The target is a phospholipase D-like domain-containing protein from Gammaproteobacteria: MGVKAYFENIYQVILQQVKSASQEINVAVAWFTDRQLFDALCERAMKGVKVSVALIDDEINCGANRLNFAKLQNLKGTVTFLESKKYARMHNKFCVIDKNVVITGSYNWTNRARSNDENIMSLQNRLLWLRIS

The starting design is a minibinder of 84 residues: SPQMQYILLFPEIPKAAIRELVEAMEEQLEPFGVELEVSISPVDDPDRVDIVARVRIAREVVTDEFFETIDDLLELGERLRRQQ

Backbone model:
């Protein structure tokens, strides 16, 4: 079992796994408004990948900044909206099937989550790496 | 034997909690004989990091107990993320 420290942008990890899916994608997140990730899901569904999405039924997902979930449903994707009080029971996980399964507890698929993808702070990451060894 | 890869995402973990999370992953995943690779990246908050854990495991060892362990680790990560 090994520990390596190197820089990976979480958003790009998610996007790469979605784009490489060949059989099925299952997404369970609280909030999903990111258009690029949504377009990637739709593109995979057009290629015959089985896409399922579970979200909270609230103003973030269903209001003015909402994605066109009907497009995914027309591509035979499944979209399930859950009452917000049931959200805590969902565990905020998602996965991408094939050889890679991506699981996150609280990462949301919103544009706000992408704001950190260019931020490489300093060489302090090497010090953090040494602290965990 | 076929291998599965699981990618665990732990956003915005306090730097002070990195050791606790990584040690929990190593300890709790050890019984499953996994290959574990952990990457750590800066975020805007200088006191926090993003952590990506890549877990490679033999398909026959992917059991309910393995998923319970993954759920426990993800819940630990969320608890640590919420600390000030």

The site centres on the target's strands. Binder strand 1 pairs with the target backbone from Lys99 to Ile103, and strand 2 with the stretch from Gly2 to Tyr6. Strand 3 forms a salt bridge to target Glu8, while helix 2 rests against target Ile103 and Thr104. All structures here are modelled, and all binding effects are predicted from those models rather than measured. Each variant is built from, and compared with, the best design so far, called the incumbent.

## Variant 1: helix 2

Binder Glu65 goes to Asp and Phe67 to Leu; neither original residue steadily touches the target. If both replacements are applied, binding is predicted to go up, and the variant becomes the incumbent. The new residues also lack steady contacts, but binder Ile40 and Ser41 gain hydrogen bonds to the backbone of target Lys4 and Tyr6. The benefit may be indirect, and neither replacement can be credited alone.

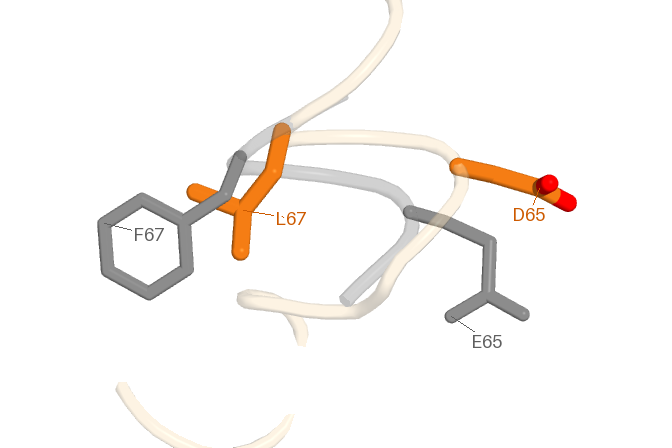
Binder Phe67 to Leu and Glu65 to Asp, with old side chains gray and new ones orange; target residues, otherwise blue, are too distant to appear. Here and below, any dashes link polar atoms that lie close in one sampled model; the discussion ignores those that don't recur across predictions.

## Variant 2: strand 2

Binder Ile40 goes to Met and Ser41 to Leu. Ile40 touches target Val3 and pairs with Lys4 and Tyr6, while Ser41 hydrogen-bonds to the target backbone at Tyr6 and Glu8. The variant is predicted to be far less able to bind and is dropped. Its placement is uncertain, but leucine lacks serine's hydroxyl, and either replacement could crowd the paired strands.

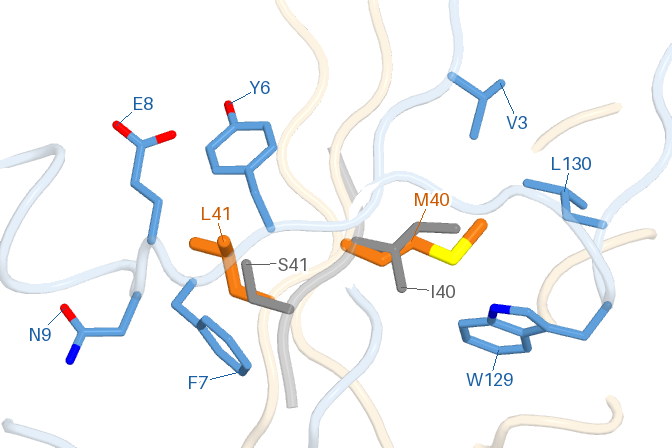
Binder Ile40 to Met and Ser41 to Leu, overlaid on the incumbent's pose near target Val3, Tyr6, Phe7 and Glu8.

## Variant 3: strand 1 and helix 2

Binder Leu8, which grazes target Ile103, goes to Gly, and Glu78, which hydrogen-bonds to target Ser106, goes to Arg. The pair greatly weakens predicted binding, so the incumbent stays. No reliable complex emerges. Glycine may loosen the strand, and the charge reversal may disturb the helix's polar contact.

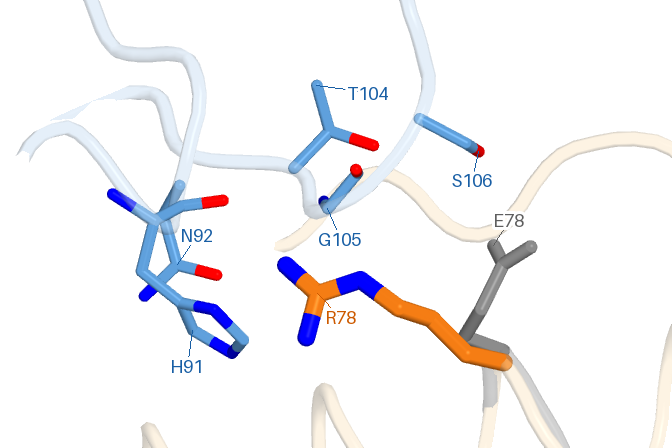
Binder Glu78 to Arg, overlaid on the incumbent's pose near target Asn92, Thr104 and Ser106.

## Variant 4: strand 1 and a loop

Binder Ile7 goes to Val and Val49 to Gln. Ile7 lies against target Gln17 and Val102 and pairs with Val101 and Ile103; Val49 has no lasting contact. With these replacements, binding is expected to fall sharply, and neither is kept. The model cannot place the binder with confidence. A shorter side chain at position 7 may underfill its space, though the loop change could also matter.

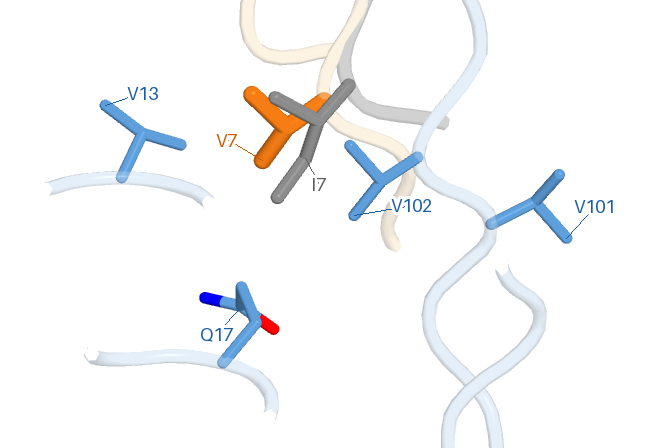
Binder Ile7 to Val, overlaid on the incumbent's pose near target Val13, Gln17 and Val102.

## Variant 5: helix 2

Binder Leu74, nestled against target Ile103 and Thr104, goes to Tyr. This variant is predicted to be much less able to bind and is set aside. Its geometry is unresolved, but the single replacement suggests that a large ring with a polar tip fits poorly where leucine sits.

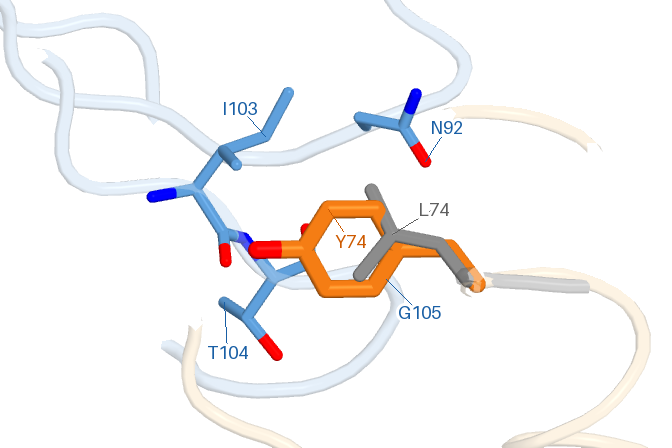
Binder Leu74 to Tyr, overlaid on the incumbent's pose near target Asn92, Ile103 and Thr104.

## Variant 6: strand 1 and helix 1

Binder Ile7, paired with target Val101 and Ile103, goes to Pro, and Arg19, which brushes target Leu130, goes to Tyr. Together they weaken predicted binding and are discarded. No dependable arrangement is found. Proline lacks the amide hydrogen used in strand pairing, a plausible cause that cannot be separated from the helix replacement.

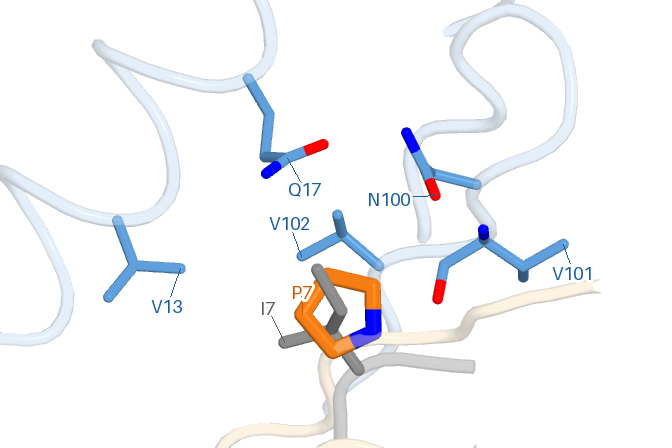
Binder Ile7 to Pro, overlaid on the incumbent's pose near target Gln17, Val101 and Val102.

## Variant 7: strands 1 and 3

Binder Leu8, lightly touching target Ile103, goes to Phe, and Arg54, salt-bridged to target Glu8, goes to Lys. If both are applied, predicted binding drops steeply, so the incumbent stands. The new contacts are uncertain. Lysine keeps the charge but lacks arginine's reach and forked tip, while phenylalanine may be too bulky.

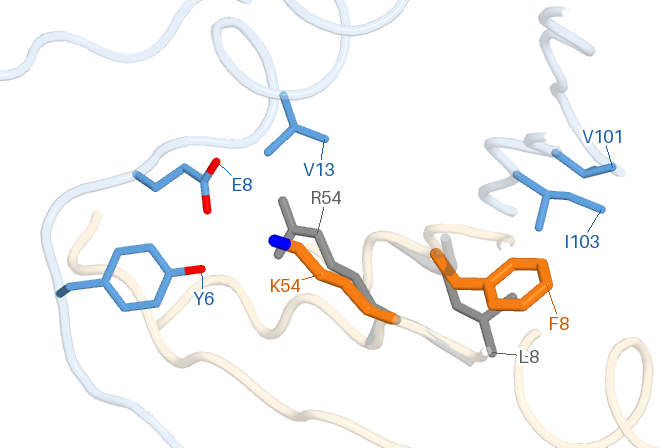
Binder Arg54 to Lys and Leu8 to Phe, overlaid on the incumbent's pose near target Glu8 and Ile103.

## Variant 8: strand 2 and a loop

Binder Ser41, bonded to the backbone of target Tyr6 and Glu8, goes to Ile, and Pro46, without a steady contact, goes to Leu. The variant is expected to bind less well and is not retained. Its position on the target is unclear. As in variant 2, a larger nonpolar residue may forfeit serine's hydrogen bonding, although neither variant isolates that change.

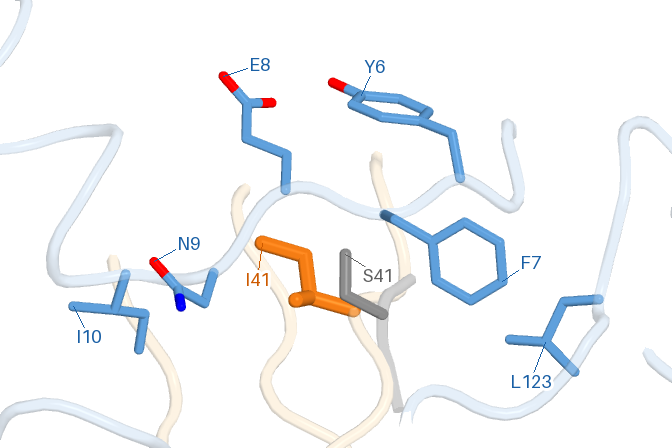
Binder Ser41 to Ile, overlaid on the incumbent's pose near target Tyr6, Phe7 and Glu8.

## Variant 9: a loop

Binder Pro46, which has no regular partner on the target, goes to Ala. This leaves predicted binding about as it is, and the incumbent keeps proline. Alanine makes no steady contact either, suggesting that the loop does not depend on proline's rigidity.

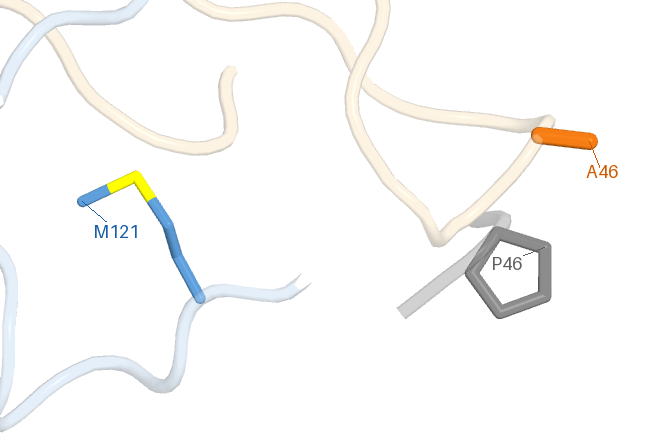
Binder Pro46 to Ala, with target Met121.

## Variant 10: strand 1 and helix 2

Binder Gln5 goes to Ala and Glu78 to Arg. Gln5 pairs with target Lys99 and Val101 and hydrogen-bonds to Asn100; Glu78 bonds to target Ser106. With both applied, binding is predicted to go down greatly, and the variant is dropped. No trustworthy complex results. Arg78 is shared with variant 3 and is therefore suspect, but losing the glutamine side chain may contribute.

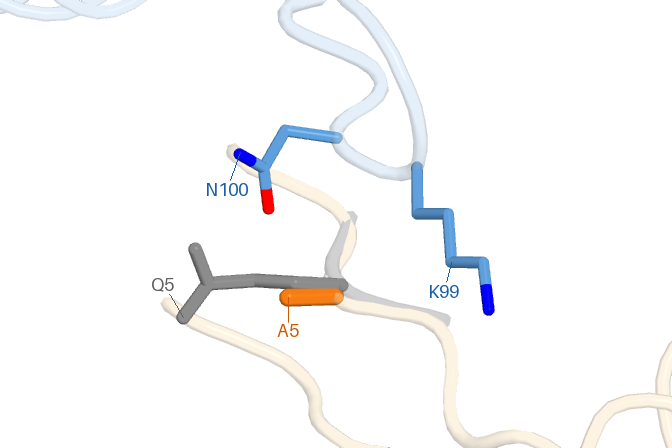
Binder Gln5 to Ala, overlaid on the incumbent's pose near target Lys99 and Asn100.

## Variant 11: strand 1

Binder Pro11, resting on target Ile10, goes to Leu. The variant is predicted to be far less able to bind, so proline stays. The model settles on no clear placement. Proline's compact ring may fit this spot, or shape the strand, in a way leucine cannot.

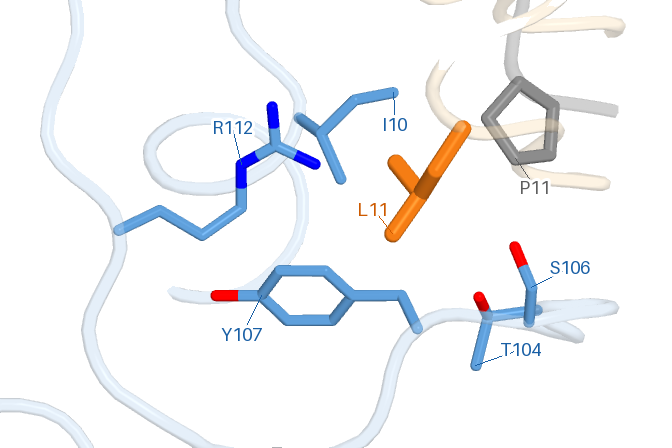
Binder Pro11 to Leu, with target Ile10, Ser106 and Tyr107.

## Variant 12: strand 1

Binder Tyr6, lying against target Val101, goes to Phe. The replacement greatly strengthens predicted binding and gives a new incumbent. The binder shifts, bringing Phe6 against target Val102. Binder Gln5 now pairs with the backbone of target Asn100 and Val102 instead of Val101, and binder Ile7 trades its backbone bond to Val101 for packing contact. Removing the hydroxyl probably lets the ring settle into nonpolar surroundings, with the strand sliding into a new register.

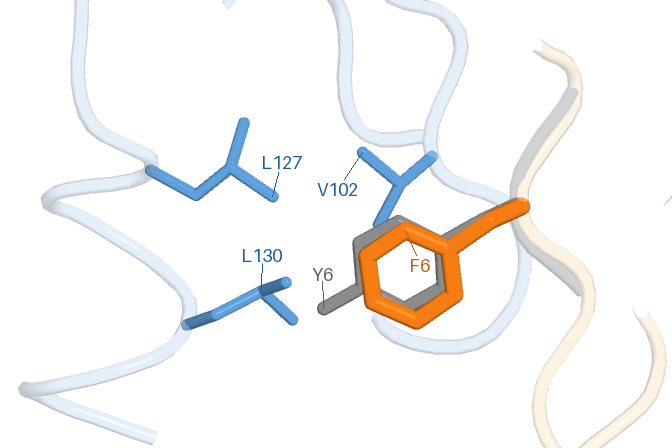
Binder Tyr6 to Phe, with the old binder overlaid on the new pose near target Val102, Leu127 and Leu130.

## Variant 13: strand 2 and helix 2

Binder Glu37, salt-bridged to target Lys4, goes to Ala, and Asp71, without a steady contact in the incumbent, goes to Gly. If both are applied, predicted binding goes up, and both are carried forward. Ala37 still touches Lys4, while Gly71 has no lasting partner. Binder Ser39 and Val52 gain contact with target Glu8, as binder Ile40 and Ser41 lose the hydrogen bonds acquired in variant 1. The salt bridge seems dispensable, but these mixed changes do not clearly explain the gain.

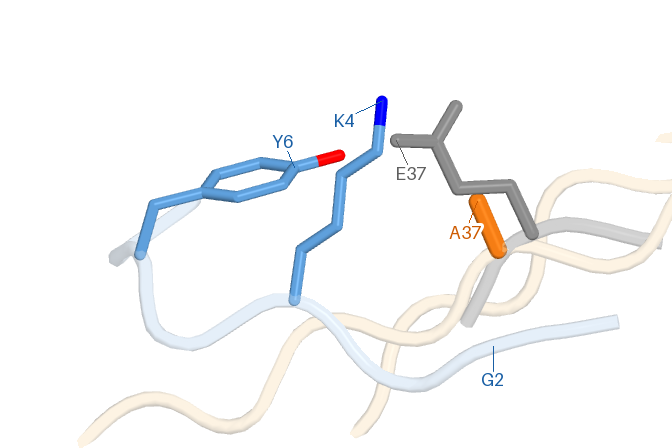
Binder Glu37 to Ala, with target Gly2, Lys4 and Tyr6.

## Variant 14: helix 2

Binder Glu75, in contact with target Ile120, goes to His. The variant is expected to be about as able to bind, and the incumbent remains. Histidine loses that contact, which suggests it contributes little.

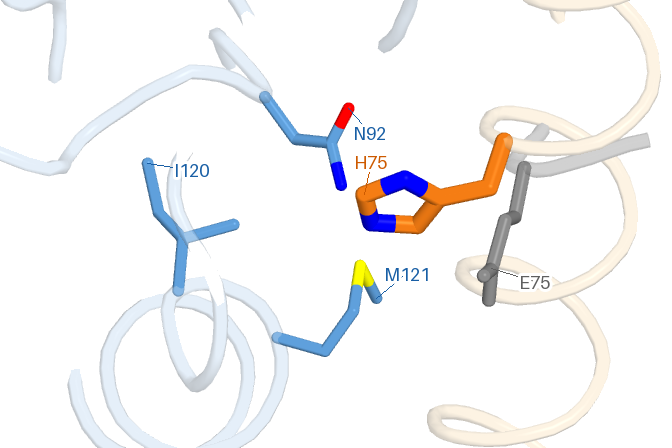
Binder Glu75 to His, with target Asn92, Ile120 and Met121.

## Variant 15: strand 1 and a loop

Binder Phe6, now against target Val102 and Trp129, goes to Leu, and Pro42, against target Phe7, goes to Asp. The pair greatly weakens predicted binding and is rejected. Leu6 touches target Ile103 instead, Asp42 has no steady contact, and binder Val52 picks up target Val13. Lost packing against either of the target's aromatic rings could explain the decline.

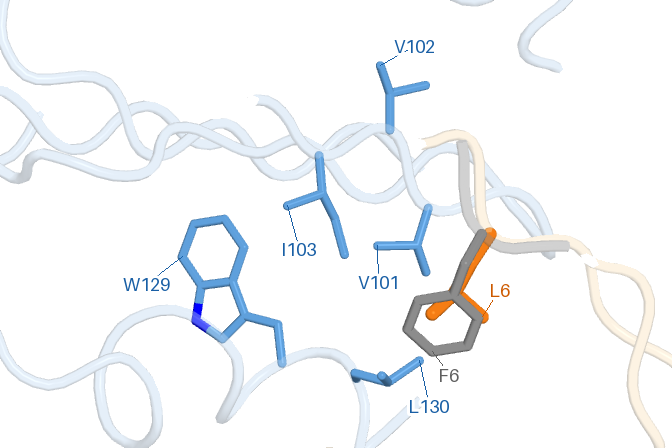
Binder Phe6 to Leu, with target Val102, Ile103 and Trp129.

## Variant 16: helix 2

Binder Arg81, hydrogen-bonded to the backbone of target Asn116, goes to Ile. With this replacement, predicted binding stays roughly flat, so arginine is kept. Isoleucine only skims target Ser106, implying that the lost hydrogen bond matters little.

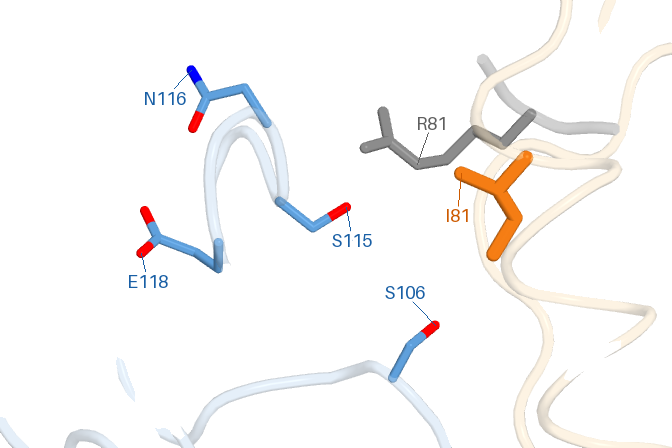
Binder Arg81 to Ile, with target Ser106, Asn116 and Glu118.

The best design overall is variant 13, which combines Tyr6 to Phe, Glu37 to Ala, Glu65 to Asp, Phe67 to Leu and Asp71 to Gly. Its interface is confidently modelled, and it is predicted to bind far better than the start.

Its sequence is: SPQMQFILLFPEIPKAAIRELVEAMEEQLEPFGVELAVSISPVDDPDRVDIVARVRIAREVVTDDFLETIGDLLELGERLRRQQ

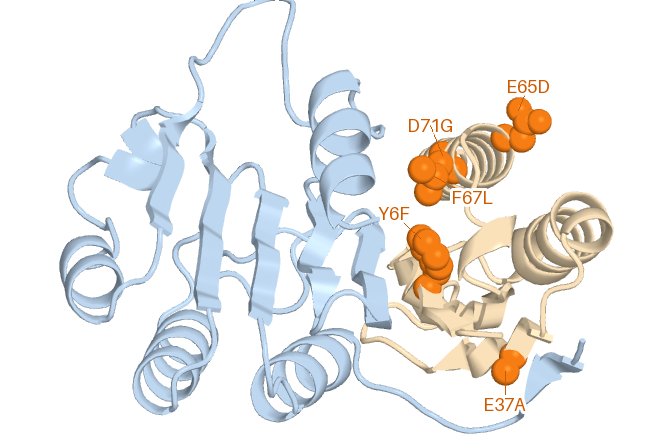
The final complex, with the target pale blue, the binder pale orange and side chains that differ from the start as orange spheres.

For this target, the predictions favor a binder that pairs strands with it and surrounds them with closely fitting side chains. Binder Gln5, Ile7 and Leu9 bond to the target backbone from Asn100 to Thor104, and the aliphatic side chains of Ile7 and Leu9 also meet the target helix from Ile10 to Gln17. Binder Val38 pairs with target Lys4. The clearest preferences on the binder are Phe over Tyr at position 6, beside target Val102 and Trp129, Pro over Leu at 11, and Leu over Tyr at 74.

Less certainly, because the evidence comes from paired replacements, the predictions favor small polar Ser41 and long, positive Arg54 around target Glu8, Pro42 against target Phe7, and Leu at binder position 8. Binder positions 46, 75 and 81 tolerate the replacements tried. The changes to avoid are those that accompany predicted losses: glycine at 8, proline or valine at 7, leucine at 6, bulky nonpolar residues at 41, and arginine at 78.